# Tuning a nanobody against a bacterial NAD(P)-binding domain

The target was an NAD(P)-binding domain-containing protein from bacteria.

Target sequence: KDMQVVIIGSGNLAWVLAKSLVLAKFQIKQVYSRNLSAAEALVKEVGGEAVDTIKAVQKDADIYFIAVSDKAISAIAAQ

Starting nanobody, numbered sequentially along the chain: DVQLQASGGGSVQAGGSLRLSCVASQNILDNYLLGWYRQVPGSQRERVALIFREGTAYAGSVEGRFTISRDNAKNSIYLQMNNLKPEDSAVYYCRAQSEDSYWGQGTQVTVSS

Folding the sequences together gives this model.
Amino acid sequence: KDMQVVIIGSGNLAWVLAKSLVLAKFQIKQVYSRNLSAAEALVKEVGGEAVDTIKAVQKDADIYFIAVSDKAISAIAAQ
Amino acid sequence: DVQLQASGGGSVQAGGSLRLSCVASQNILDNYLLGWYRQVPGSQRERVALIFREGTAYAGSVEGRFTISRDNAKNSIYLQMNNLKPEDSAVYYCRAQSEDSYWGQGTQVTVSS
Repeated sequence: KDMQVVIIGSGNLAWVLAKSLVLAKFQIKQVYSRNLSAAEALVKEVGGEAVDTIKAVQKDADIYFIAVSDKAISAIAAQ
Repeated sequence: DVQLQASGGGSVQAGGSLRLSCVASQNILDNYLLGWYRQVPGSQRERVALIFREGTAYAGSVEGRFTISRDNAKNSIYLQMNNLKPEDSAVYYCRAQSEDSYWGQGTQVTVSS
């Protein structure tokens, strides 16, 4: 029932996506960014764990959102 | 090249409302991260509210009081500012961001106690 969500990215687009998902009652498990400090800042607002390596990203999450460019936001829901 | 025209600033007393508008020169609303920032003299511009398609996000200091919206037919985004406080006084800027970033000219909001 509780879908696990991972956000890829930590910029303004990731911020909009993550905040919108929390308002829609999703639970964010991880925020991945090569900039760990930015990921940590976002996690303080939306919950979850900040990670800065691909190896640390959970492979069994239900939904992955790619928010590193404005073209990628919707691509993940189908996975 | 995208041009943004911001308007709607003014002076109001605390508790009042204002609505800011930002009109884009091109049809860009679905493909750009759009939003409002504000700046007081001597500080960096701070993020106020952003919108990308149906997604929105707000700075904690304005959440519940400000609403960002868009009107694709008019190539415009808006910031409805309710229950204004003196600390909301600033120059407000709209921005359209993709690989490049475009800013509107500022519009002054002044809230008197």

All structures and effects on binding were computed with a model, not measured.

## Round 1: G55A, Q97M, S98L, E99I

In the nanobody's CDR3, Gln97 hydrogen-bonded to target Asn12, Ser98 grazed target Asp70, and Glu99 had no lasting partner. Gly55 in CDR2 brushed target Val16 and Ser20.

The variant ranked far below the starting sequence, which remained the working design. The model could not place it reliably. Methionine lacks glutamine's hydrogen-bonding amide, one possible cause among four changes.

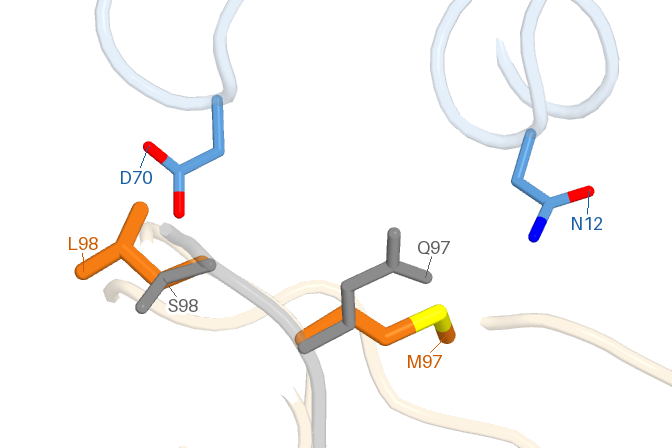
S98L and Q97M overlaid on the earlier pose near target Asn12 and Asp70, with old side chains gray, new ones orange and target residues blue. Throughout, dashed lines are the polar contacts of just the one model drawn; the text goes by what most predictions agree on, which may be fewer bonds.

## Round 2: R53K, A57L

Both substitutions fell in CDR2, where Ala57 nestled against Trp15, Val16 and Lys19 on a target helix. Arg53 made no consistent contact.

Predicted affinity was much lower, and no clear binding mode emerged. Leucine may have been too bulky for a spot so close to the helix, though its effect was not isolated.

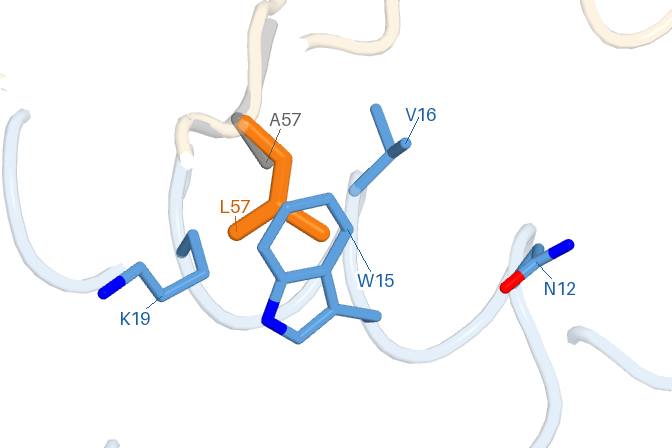
A57L superimposed on the earlier pose, with target Trp15, Val16 and Lys19.

## Round 3: L50F, F52M, T56I, Y58F

In CDR2, Leu50 lay against target Asn12, Trp15 and Val16, and Phe52 against target Leu13 and Ile73. Thr56 made a backbone hydrogen bond to target Ser20, while Tyr58 skimmed target Trp15 and Lys19.

This set underperformed badly in silico, leaving its position uncertain. Positions 50 and 52 stayed hydrophobic, so their shape may have mattered as well.

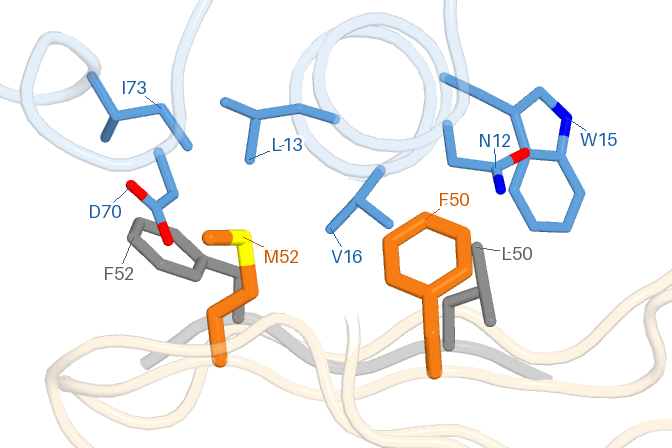
F52M and L50F laid onto the earlier pose, beside target Leu13, Trp15, Val16 and Ile73.

## Round 4: Y32L, L33Y, T56N, Y58L

In CDR1, Leu33 rested on target Asn12 and Leu13, while Tyr32 had no regular partner. In CDR2, Thr56 held its backbone bond to target Ser20, and Tyr58 lay at the edge of target Trp15 and Lys19.

The changes were expected to hurt, and they yielded no trustworthy pose. A tyrosine at 33 might have crowded the helix.

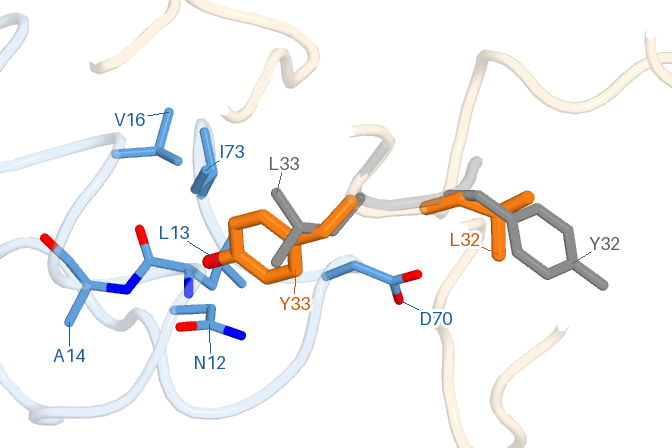
L33Y and Y32L on the earlier pose, near target Asn12, Leu13 and Asp70.

## Round 5: L33T, T56G

Two binder residues shrank: Leu33, which touched target Asn12 and Leu13, and Thr56, the backbone partner of target Ser20.

The pair was predicted to destabilize the complex severely, and its contacts could not be assigned. Threonine offers less hydrophobic surface and glycine loosens a loop, costs that this particular sequence may have been unable to absorb.

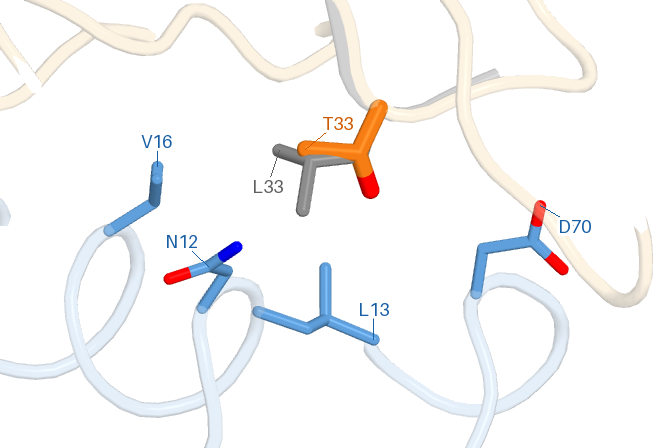
L33T overlaid on the earlier pose, with target Asn12, Leu13 and Val16.

## Round 6: F52L, Y58W

Binder Phe52 bridged target Leu13 and Ile73, whereas Tyr58 only glanced off target Trp15 and Lys19.

The variant ranked much lower and found no convincing placement. Leucine may not have spanned the hydrophobic patch as the flat ring did, or tryptophan may have been too large at 58.

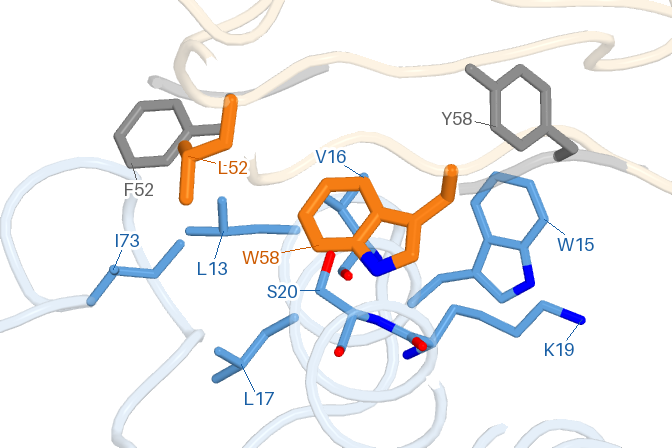
F52L and Y58W mapped onto the earlier pose, with target Leu13, Trp15, Lys19 and Ile73.

## Round 7: G55A, T56I, Q97T, E99D

Binder Gly55 lay loosely by target Val16 and Ser20, and Thr56 bonded to that serine through the backbone. Gln97 hydrogen-bonded to target Asn12, while Glu99 had no fixed partner.

Predicted affinity was lower, with no dependable geometry to inspect. Threonine is polar but shorter than glutamine, so at 97 it perhaps fell short of the target's asparagine.

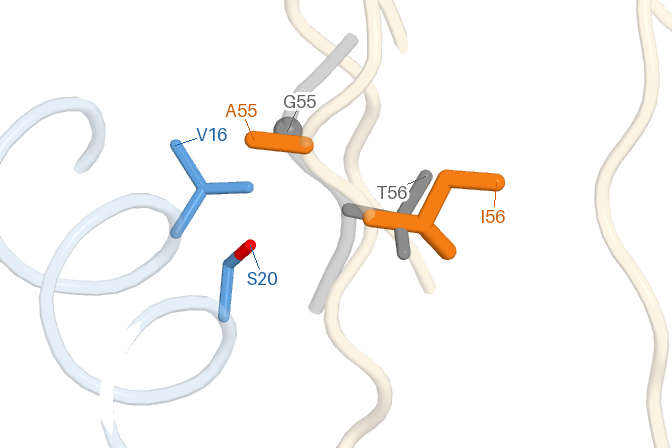
T56I and G55A beside target Val16 and Ser20.

## Round 8: Y32F, R53M

These substitutions removed a hydroxyl from CDR1 and a positive charge from CDR2. Neither Tyr32 nor Arg53 touched the target consistently.

The variant underperformed by a wide margin in silico and could not be positioned with confidence. Direct contacts did not explain the drop.

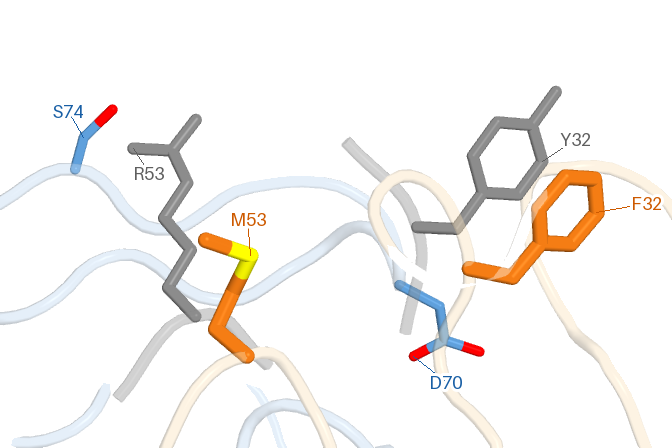
Y32F and R53M with target Asp70 and Ser74.

## Round 9: T56I, Q97V, S98G, S101D

Binder Thr56 and Gln97 hydrogen-bonded to target Ser20 and Asn12, respectively. Further along CDR3, Ser98 just reached target Asp70, and Ser101 had no stable contact.

The combination was expected to hurt considerably, and its pose was unresolved. Valine cannot replace the amide's bond, and an added aspartate might have been unwelcome near target Asp70.

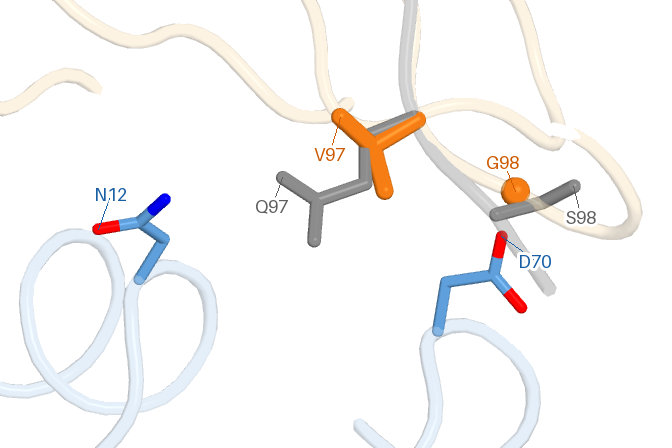
Q97V and S98G set on the earlier pose, near target Asn12 and Asp70.

## Round 10: G55M, T56G, S98E, E99S

In CDR2, Gly55 had no side chain to offer nearby target Val16 and Ser20, and Thr56 made the backbone bond to that serine. In CDR3, Ser98 grazed target Asp70, and Glu99 lacked a regular partner.

This variant outperformed the starting sequence in silico and became the working design.

Met55 now leaned on target Ser20, while Gly56 gave up the hydrogen bond and kept only light contact. Binder Tyr58 gained a backbone bond to target Lys19. Glu98 settled against the oppositely charged target Lys71, and Ser99 remained uninvolved. Extra packing on both the helix and the lysine plausibly outweighed the lost bond, though no single substitution could be credited.

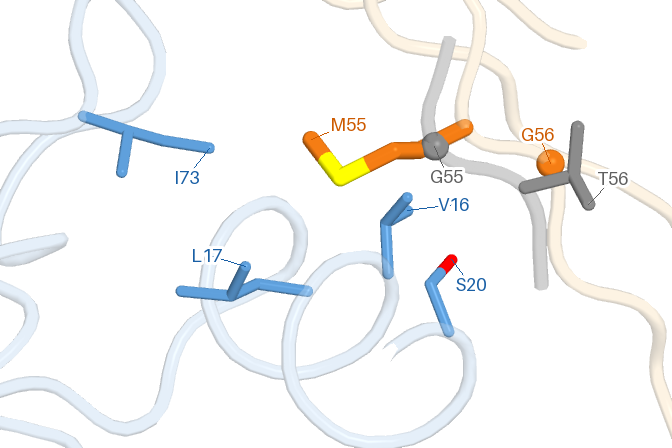
G55M and T56G with target Val16, Leu17 and Ser20.

## Round 11: F52L, Y58L, A59L, Q97M

In the new working design, Phe52 covered target Leu13 and Ile73, Tyr58 had its backbone bond to target Lys19, and Ala59 brushed target Trp15. Gln97 hydrogen-bonded to both Asn12 and Asp70 of the target.

Predicted affinity fell steeply, and the model settled on no reliable arrangement. Losing the ring at 52 and the amide at 97 may have weakened hydrophobic and polar contacts at once.

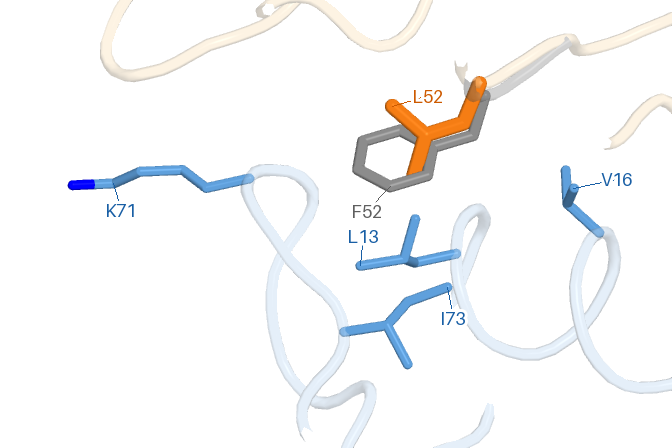
F52L near target Leu13, Val16 and Ile73.

## Round 12: A57V, S99R

Binder Ala57 sat against target Trp15, Val16 and Lys19, while Ser99 had no persistent contact.

The pair ranked lower than the working design. Val57 kept those neighbors and added target Ser20, and Arg99 found no steady partner, so more contact did not mean a better prediction. The branched valine may have strained a close fit, or arginine's charge may have been unfavorable near target Lys71.

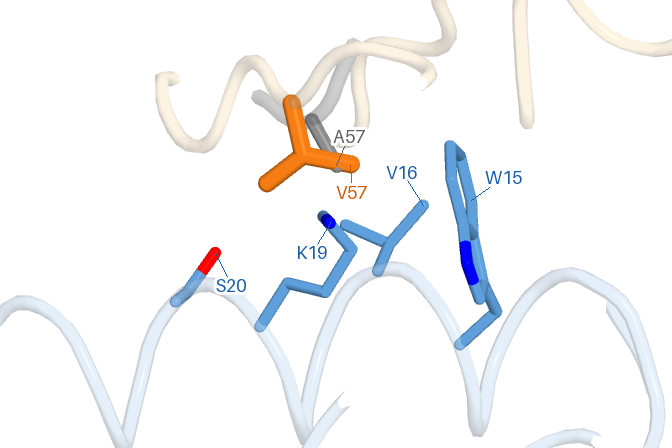
A57V with target Trp15, Val16, Lys19 and Ser20.

## Round 13: A57F, Y58I

A ring replaced the methyl of binder Ala57, which faced target Trp15, Val16 and Lys19. Isoleucine replaced Tyr58, the backbone partner of that lysine.

These changes were predicted to destabilize the complex greatly, and no credible pose remained. Leucine, valine and phenylalanine at 57 had each now accompanied a decline. That suggested limited room, although none was tested alone.

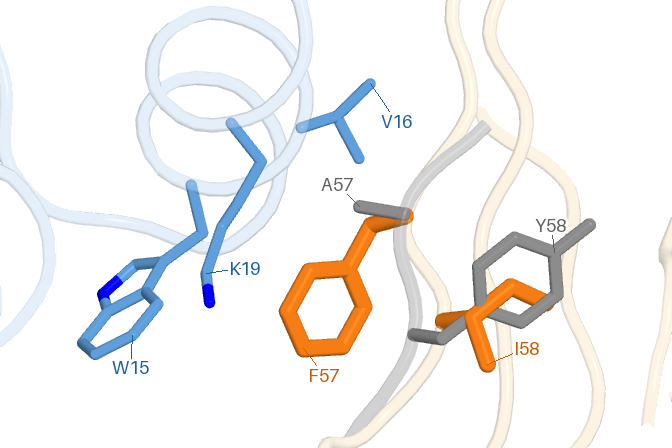
A57F and Y58I beside target Trp15, Val16 and Lys19.

## Round 14: G56S, Y58K, Q97Y, E98W

Binder Gly56 skimmed target Val16 and Ser20, and Tyr58 bonded to target Lys19. In CDR3, Gln97 linked target Asn12 and Asp70, while Glu98 lay against target Lys71.

The variant underperformed in silico. Ser56 restored the backbone bond to target Ser20, and Lys58 kept the one to target Lys19. Tyr97 bonded to target Asn12 and touched Asp70, but the binder's framework Tyr37 lost its own bond to that asparagine. Trp98 hardly reached target Lys71. The larger residue at 97 may have disturbed the polar network, while tryptophan gave up a favorable charge pairing.

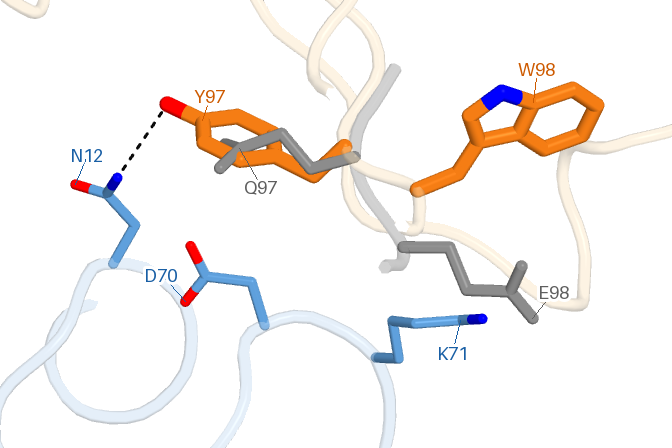
Q97Y and E98W with target Asn12, Asp70 and Lys71.

## Round 15: L50K, R95Q, E98S, S99T

Binder Leu50 pressed against target Asn12, Trp15 and Val16. In CDR3, Arg95 only grazed that asparagine, Glu98 met target Lys71, and Ser99 had no regular contact.

The design ranked far lower, with no well-defined binding mode. Burying a lysine against tryptophan and valine was a likely cost, perhaps compounded by removing Glu98.

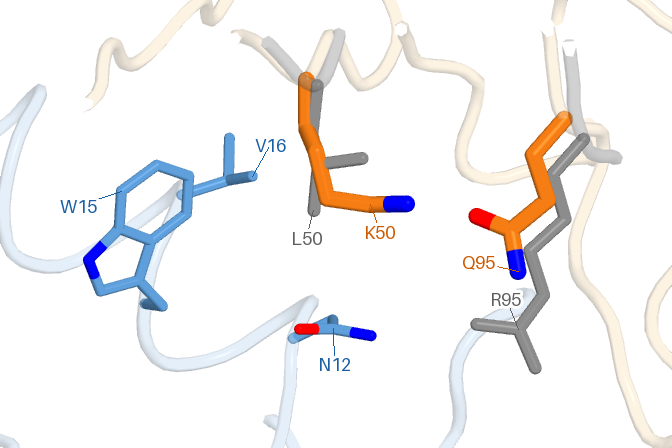
L50K and R95Q near target Asn12, Trp15 and Val16.

## Round 16: F52L, G56H, Y58F, Q97A

Binder Phe52 spanned target Leu13 and Ile73, and Gly56 hovered by target Val16 and Ser20. Tyr58 bonded to target Lys19, and Gln97 to target Asn12 and Asp70.

Predicted affinity was far lower, and the nanobody shifted on the target. Leu52 kept only a faint touch on target Leu13, Ala97 met target Asp70 without hydrogen bonds, and Glu98 left target Lys71. His56 stayed peripheral, and Phe58 retained the backbone bond. The pattern pointed toward the smaller side chains at 52 and 97 as the likelier causes.

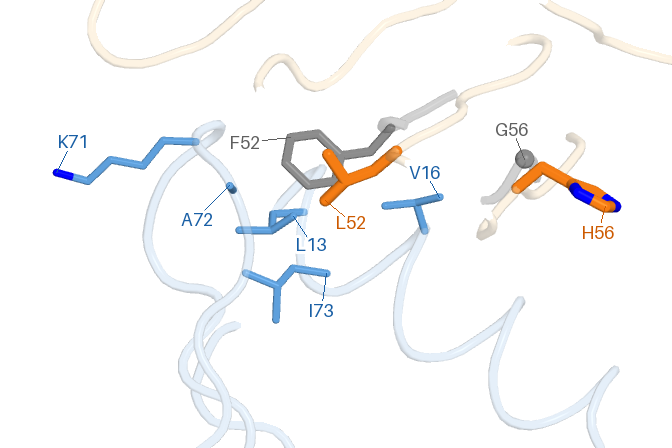
F52L and G56H with target Leu13, Val16, Lys71 and Ile73.

## Round 17: L50E, A59P

In CDR2, Leu50 supplied a nonpolar surface for target Asn12, Trp15 and Val16, while Ala59 lay at the fringe of that tryptophan.

The pair was expected to hurt substantially, and its placement was uncertain. Both charges at 50 had now appeared in much poorer variants, consistent with a hydrophobic site. Proline could also have distorted the backbone.

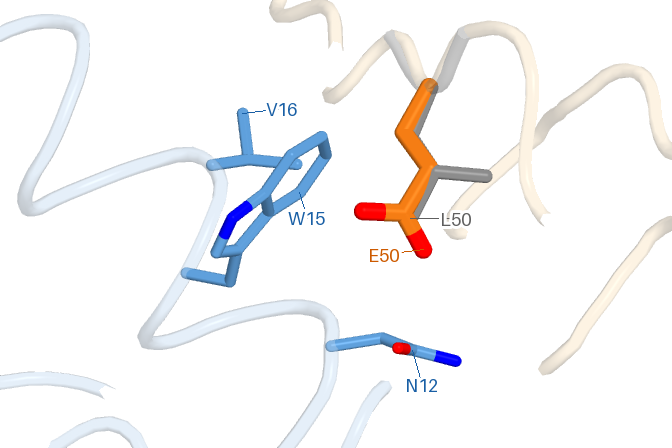
L50E superimposed on the earlier pose, with target Asn12, Trp15 and Val16.

## Round 18: L33T, R95N

Leu33 in CDR1 contacted target Asn12, Leu13 and Asp70. Arg95 in CDR3 made only marginal contact with the same asparagine.

The pair was predicted to stabilize the complex, and both substitutions joined the working design.

Asn95 formed a hydrogen bond to target Asn12, and Thr33 still touched target Asn12 and Leu13. Binder Gln97 traded its earlier hydrogen bonds for one to the backbone of target Asn12 and packed against that residue. Met55 gained target Val16, while Phe52 lost target Ile73.

An amide can both donate and accept hydrogen bonds, so Asn95 probably suited the target's asparagine, and the smaller side chains may have allowed a closer fit. L33T and T56G had ranked far lower together in round 5, yet both were now retained, suggesting that their effects depended on the surrounding substitutions.

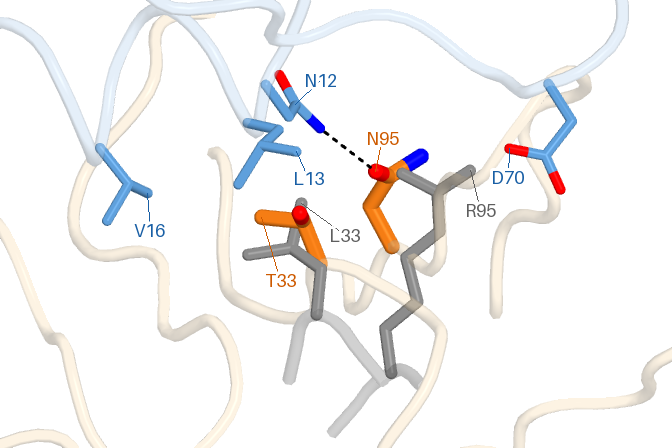
L33T and R95N with target Asn12, Leu13, Val16 and Asp70.

## The best design

The round 18 variant, carrying L33T, G55M, T56G, R95N, S98E and E99S, ranked far higher than the start. The model was moderately confident in its interface.

Final sequence: DVQLQASGGGSVQAGGSLRLSCVASQNILDNYTLGWYRQVPGSQRERVALIFREMGAYAGSVEGRFTISRDNAKNSIYLQMNNLKPEDSAVYYCNAQESDSYWGQGTQVTVSS

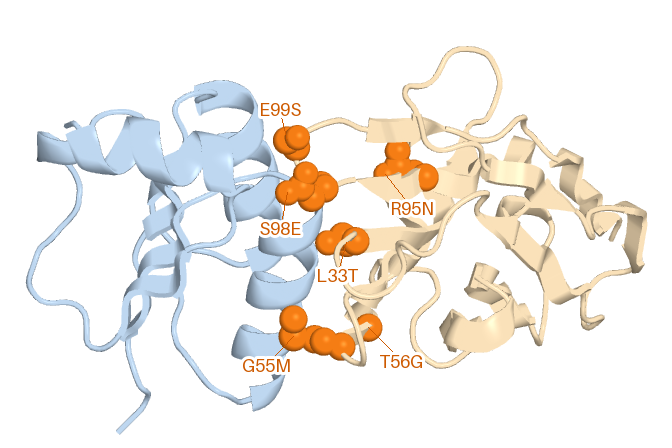
The whole final complex, with the target pale blue, the binder pale orange and side chains that differ from the start as orange spheres.

## What this target wants from a binder

The predictions favored a polar cluster around target Asn12. Framework Tyr37 and Arg47 hydrogen-bonded to it, joined by the CDR3 amides Asn95 and Gln97, with a compact Thr33 alongside.

Along the rest of the helix, they favored closely fitted hydrophobic side chains: Leu50 on target Trp15 and Val16, aromatic Phe52 on target Leu13, flexible Met55 across target Val16, Leu17 and Ser20, and a small alanine at 57. Binder position 58 reached target Lys19 through a backbone bond that tyrosine, lysine and phenylalanine all supported.

They disfavored variants with a charge at 50, extra bulk at 57, no ring at 52 or anything tried in place of glutamine at 97. Even changing Tyr32 and Arg53, which had no consistent target contact, was predicted to be costly. Because every round combined substitutions, these preferences were inferred from patterns and could shift in another sequence.